# Side-chain substitutions in a minibinder against a Hahella porin family protein

The target was a porin family protein from an unclassified Hahella, and the sequence used may represent only one domain of it. The modelled binding site was a largely nonpolar face of β-strands, rich in glycine and leucine, bordered by a short helical segment and several aspartates.

Target sequence: MKRLVLGVCLSLAMAGNASAGGYGALGLDYMHASSENLHDNLMLNGTLGWSLTDFWGLEGRLGVDFFSLLFDDDPLDDSGAFMDAYVAGYNRFTLPLSNAIRPYALLGWQGASVSVQNCYALAGGCEKNHETHSGFAYGGGVDFRIDKGVYLKTEVTHFEHNEVRFNTFSVGVTGAF

Starting binder sequence: DIAEIIAAMIEILEALLKHLEDKEKKKKDDDDDYDKYKRSMAKAVLELMIFVLKLMLKSLQANDDDDDQ

The 69-residue binder comprised two helices joined by a loop. Helix 2 supplied most of the interface, laying V45, L48, M49, V52 and M56 along the target's strands, while binder K23 and K38 formed salt bridges with target aspartates. All structures and effects on binding described here were computed, and none was measured. Each trial introduced substitutions into the template, meaning the best binder design up to that point, and was judged against it.

1. L16A/V52I was predicted to be strongly harmful. In helix 1, A16 lost the leucine's marginal contact with target L70. In helix 2, I52 kept the valine's contacts with target G24, A25 and L48 and added G46 and T47, but binder K38 lost its salt bridge to target D84. The extra bulk may have shifted the helix, although neither substitution could be blamed individually.

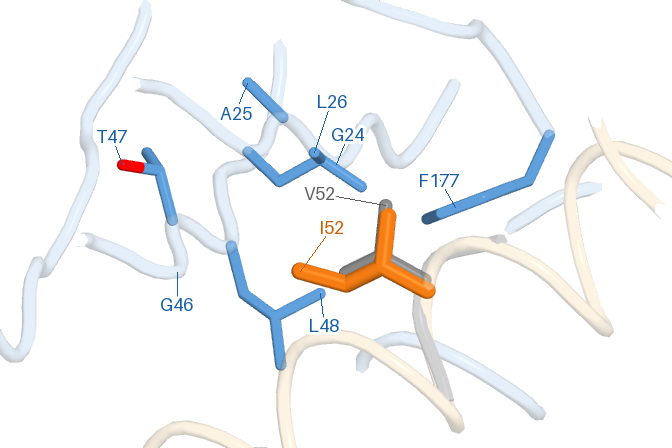
V52I near target G24, A25, G46, T47 and L48, with the old side chain gray, the new one orange and target residues blue. Throughout, dashed lines are the polar contacts of just the one model drawn; the discussion ignores those that don't recur across predictions.

2. F51E was predicted to be harmful. The phenylalanine in helix 2 had rested against target L48, whereas the glutamate found no lasting partner, and the salt bridge from binder K38 to target D84 disappeared. A carboxylate was probably a poor replacement for an aromatic ring beside a leucine.

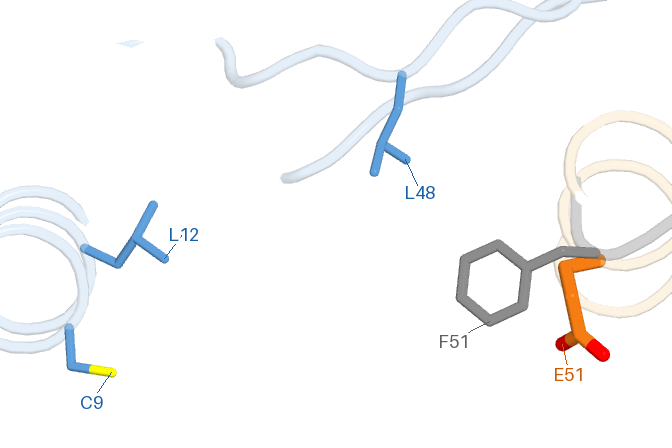
F51E with target C9, L12 and L48.

3. The pair L48F/D67E, both in helix 2, was predicted to be severely harmful. Binder L48 had fitted against target G46, L48 and L62, while D67 had made no stable contact. The variant could not be placed reliably on the target. An aromatic ring may have been too large for the leucine's place, but that substitution was not tested alone.

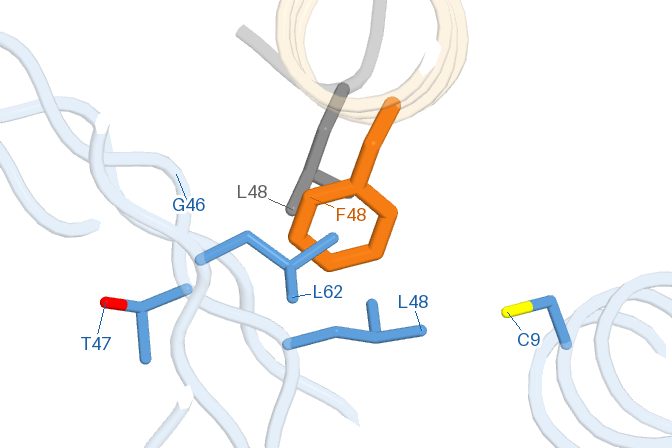
Binder L48F beside target G46, T47, L48 and L62.

4. K23E/S40A was predicted to be very harmful. K23 in helix 1 had formed a salt bridge with target D72, which E23 could not replace, and position 40 in helix 2 had no consistent partner before or after. Charge repulsion from the aspartate was a plausible cause, though an effect of S40A could not be excluded.

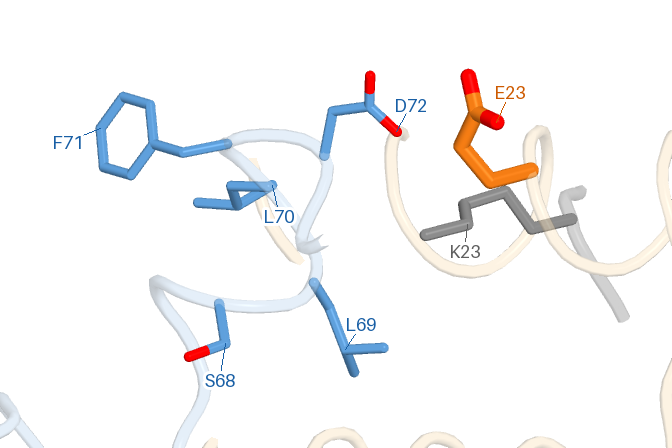
K23E alongside the target segment from S68 to D72.

5. L60N was predicted to be harmless but brought no gain, so the template was retained. Late in helix 2, the leucine had lain against target D147 and V150, while the asparagine only grazed D147 and K148. This partly charged edge of the site apparently depended little on the leucine.

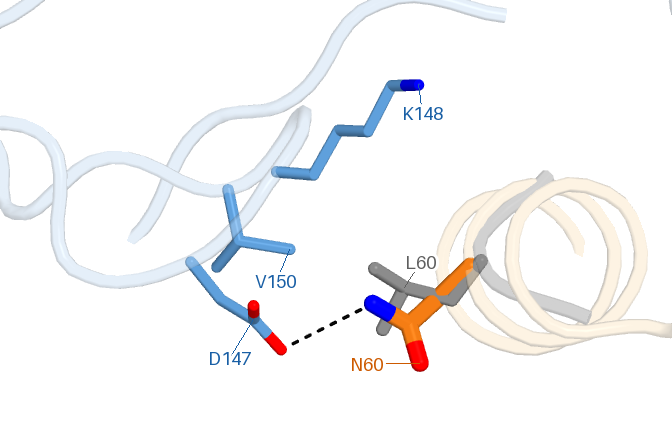
L60N with target D147, K148 and V150.

6. For A44S the predicted effect was neutral, and the substitution was not kept. Alanine and serine alike only brushed target L62 from helix 2, suggesting that a small side chain of either polarity could sit at this margin.

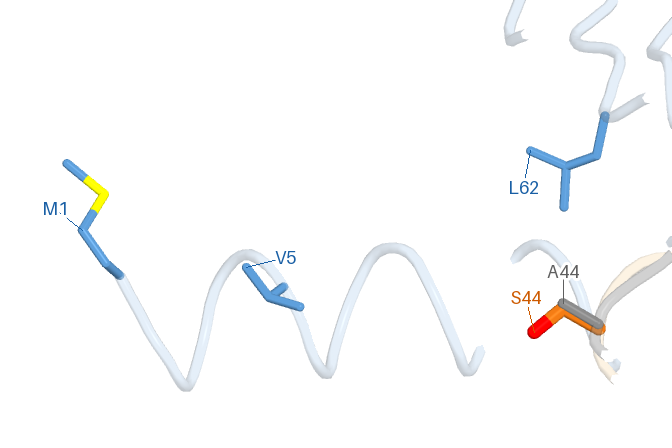
A44S near target M1, V5 and L62.

7. L20V was predicted to be harmless, leaving the template unchanged. The valine in helix 1 settled against target L69, which the leucine had scarcely reached. Binder K23 gained a hydrogen bond to the backbone of target S68, while binder S59 lost its bond to the backbone of target A176, so these changes may have cancelled out.

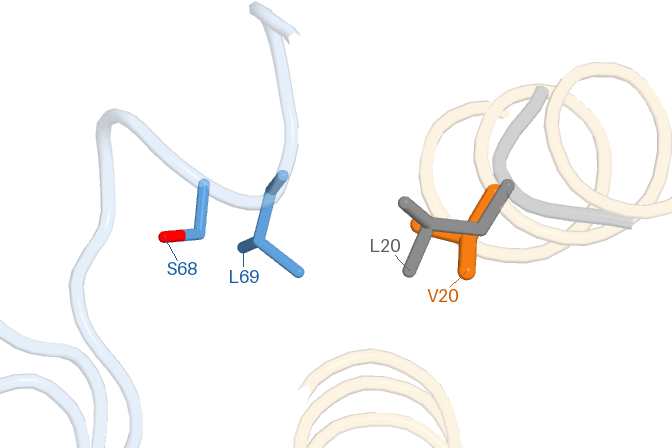
L20V beside target S68 and L69.

8. M49I was predicted to be harmful. In the middle of helix 2, isoleucine preserved the methionine's contacts with target L26, L44 and N45 and added G46. Elsewhere, binder K38 lost its salt bridge to target D84, and binder M56 parted from target V173. A β-branched side chain may have seated the helix less well than flexible methionine did.

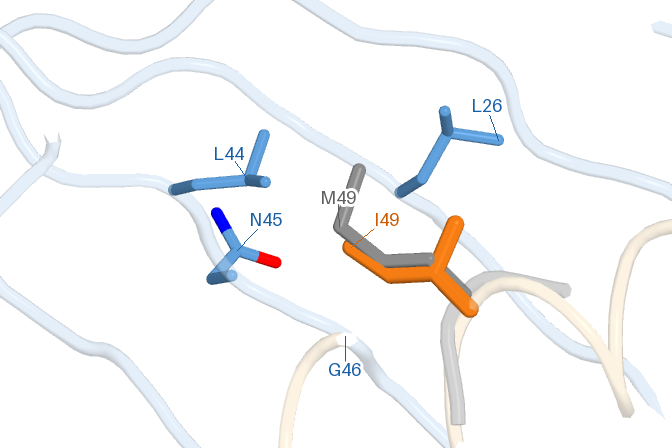
M49I among target L26, L44, N45 and G46.

9. L16A/K38R was predicted to be helpful and became the template. Early in helix 2, K38 had formed salt bridges with target D74 and D84. R38 instead paired with target D65, hydrogen-bonded to its backbone and to S68, and lay against L69, F82 and D84. Binder A16 met target F66, replacing the leucine's faint contact with L70. Arginine's broad, flat guanidinium group plausibly suited this mixed acidic and nonpolar patch, although this trial alone could not apportion the credit.

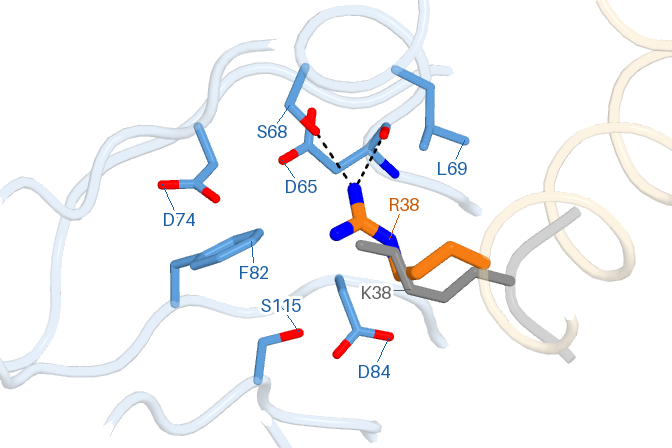
K38R with target D65, S68, L69, D74, F82 and D84.

10. The reversion R38K, with A16 left in place, was predicted to be strongly harmful. Lysine maintained the salt bridge to target D65 and the hydrogen bond to S68, but lost the bond to the D65 backbone and the packing against L69, F82 and D84. Binder A16 and L20 also left target F66. This comparison isolated the arginine and implied that it contributed more than positive charge.

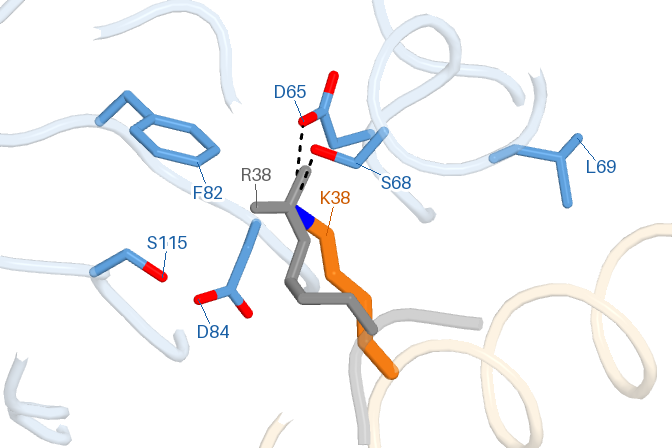
R38K with target D65, S68, L69, F82 and D84.

11. V45I was predicted to be severely harmful. In helix 2, the valine had sat against target N45, L62, G63 and V64, and no dependable binding arrangement emerged for the variant. Because glycine lets a helix approach a strand closely, there may have been no room for even one more carbon.

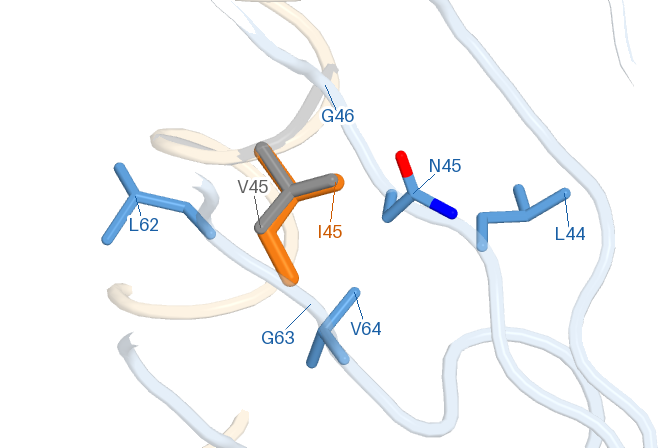
V45I superimposed on the template's pose, among target N45, L62, G63 and V64.

12. V45Q was predicted to be very harmful. Glutamine hydrogen-bonded to the backbone of target L44 and L62 but lost the valine's contact with G63, and binder A16 and L20 separated from target F66. Taken with the isoleucine result, this suggested that position 45 needed a compact side chain, and that new hydrogen bonds did not compensate for a poorer fit.

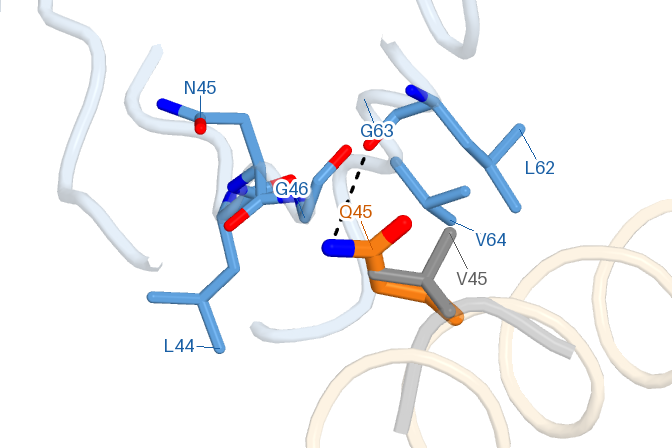
V45Q among target L44, N45, L62, G63 and V64.

13. Together, L20F/M49G were predicted to be harmful. F20 extended the leucine's contact with target F66 to L69 and L70, but G49 kept only a trace of contact with target L26 and none with L44 or N45. Glycine removes packing surface and tends to destabilize helices, which may have outweighed any benefit from the phenylalanine.

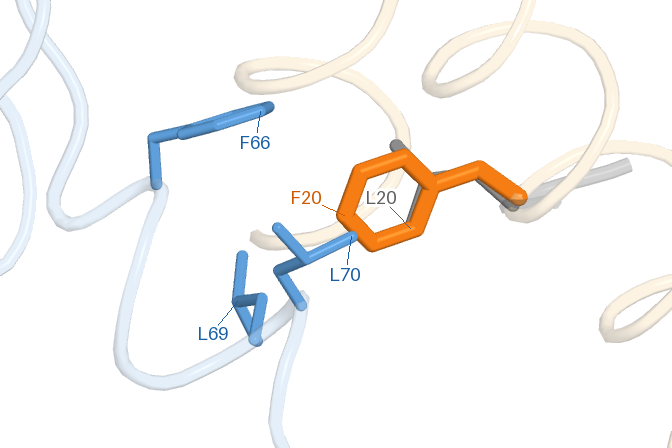
L20F beside target F66, L69 and L70.

14. R39F was predicted to be helpful and joined A16 and R38 in the template. The arginine in helix 2 had only skimmed target L69, whereas the phenylalanine packed against it, probably a better match for a nonpolar side chain. Binder K23, K27 and D35 gained contacts with target L70, D72 and H130, respectively, although others were lost, including that of binder A16 with target F66.

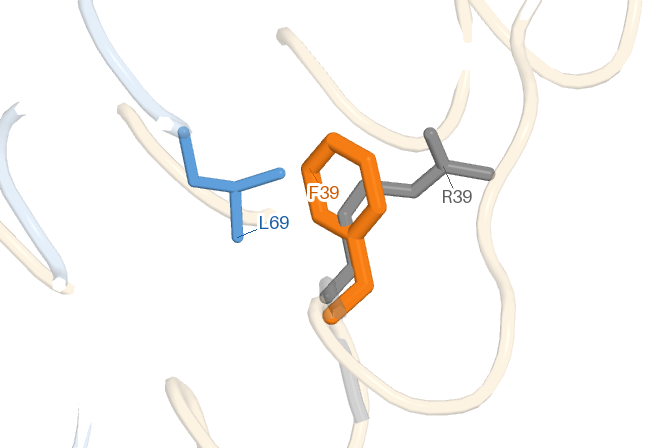
R39F next to target L69.

15. F39W/L48Y was predicted to be strongly harmful. W39 failed to hold the phenylalanine's contact with target L69. Y48 retained the leucine's partners, target G46, L48 and L62, added T47, and hydrogen-bonded to the backbone of L48 and G60, but binder H19 and K23 no longer packed against target L70. Either enlargement could have been responsible, though both aromatic residues tried at position 48 had now accompanied large losses.

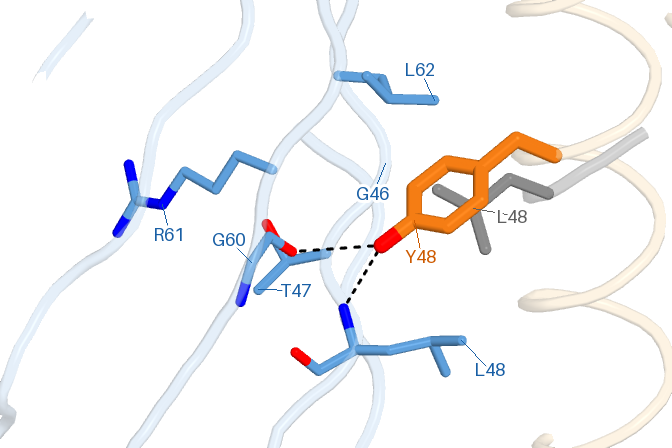
Binder L48Y with target G46, T47, L48, G60 and L62.

16. The combination I2T/V52N was predicted to be harmless, without improving on the template, and was not carried forward. At the start of helix 1, T2 kept the isoleucine's contact with target D147 and added a hydrogen bond. N52 stayed against target G24 but exchanged the valine's packing on A25 and L48 for hydrogen bonds to the backbone of A25 and T47. The new polar interactions may have offset the lost packing.

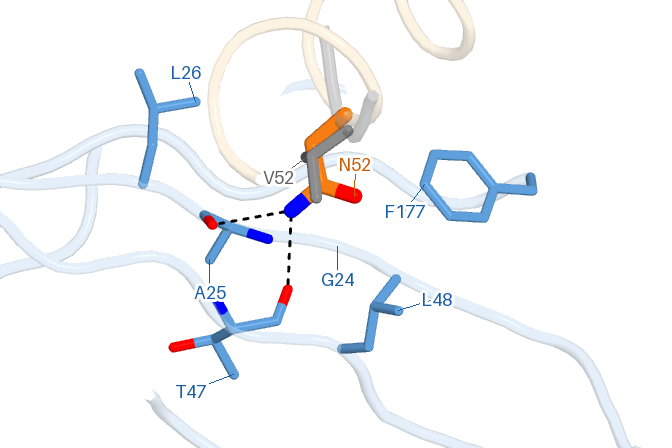
V52N near target G24, A25, T47 and L48.

17. M41R/M49Q, both in helix 2, was predicted to be very harmful. R41 traded the methionine's contact with target A85 for a salt bridge to D84 and a hydrogen bond to S113. Q49 remained against target L26 and N45 and bonded to the backbone of G27 and N45, but lost L44. The cost of stripping water from these polar groups may have exceeded the return, although the substitutions were not separated.

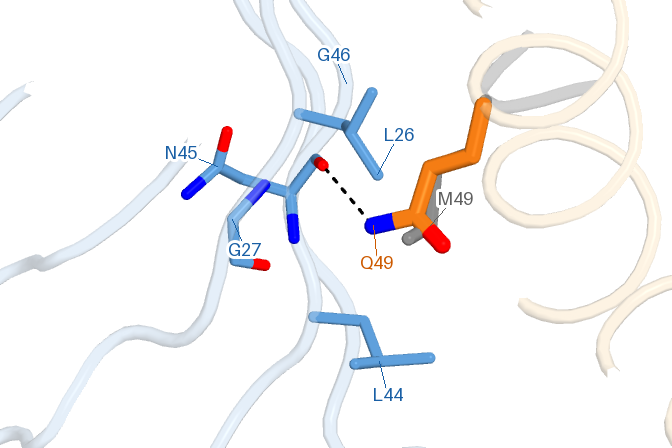
M49Q among target L26, G27, L44 and N45.

18. R38G/M49N was predicted to be severely harmful. In the template, R38 had formed a salt bridge with target D74 and lain against L69, F82, D84 and H130, while binder M49 had covered target L26, L44 and N45. The variant yielded no trustworthy complex, so its contacts could not be read. Shortening both side chains presumably removed too much of the interface.

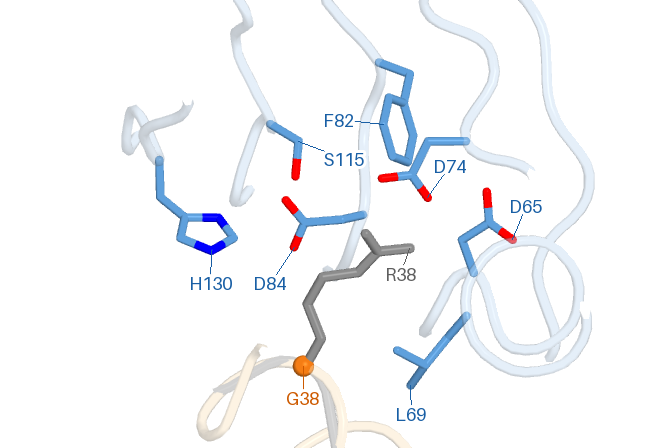
R38G superimposed on the template's pose, with target L69, D74, F82, D84 and H130.

The best design overall was that of trial 14, which carried L16A/K38R/R39F. Its interface was modelled with confidence, and it was predicted to bind better than the starting design.

Final binder sequence: DIAEIIAAMIEILEAALKHLEDKEKKKKDDDDDYDKYRFSMAKAVLELMIFVLKLMLKSLQANDDDDDQ

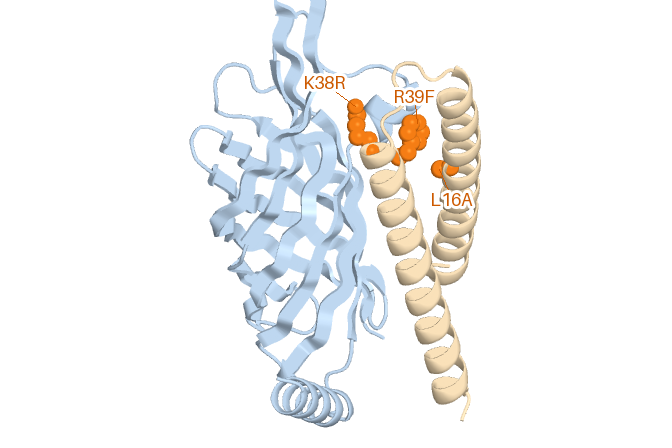
The whole final complex, with the target pale blue, the binder pale orange and the side chains that differ from the start as orange spheres.

The predictions favored a binder that laid a closely fitted, nonpolar helix along the target's glycine-rich strands, with compact valine at position 45, flexible methionine at 49 and phenylalanine rather than glutamate at 51. Leucine at 48 and methionine at 41 also appeared preferable, though only on the evidence of paired substitutions. Beside the target's helical segment, the clearest preferences were for arginine at binder position 38, combining charge with broad packing, and phenylalanine at 39, against target L69. Lysine at binder position 23, opposite target D72, was probably worth keeping. Binder positions 2, 20, 44, 52 and 60 tolerated certain changes without benefit.

The predictions disfavored enlarging binder position 45 or replacing methionine at 49 and, less certainly, placing aromatic rings at 48 or a negative charge at 23. Additional hydrogen bonds to the strand backbone never accompanied a predicted improvement, which suggested that fit mattered more on this surface than added polar contacts.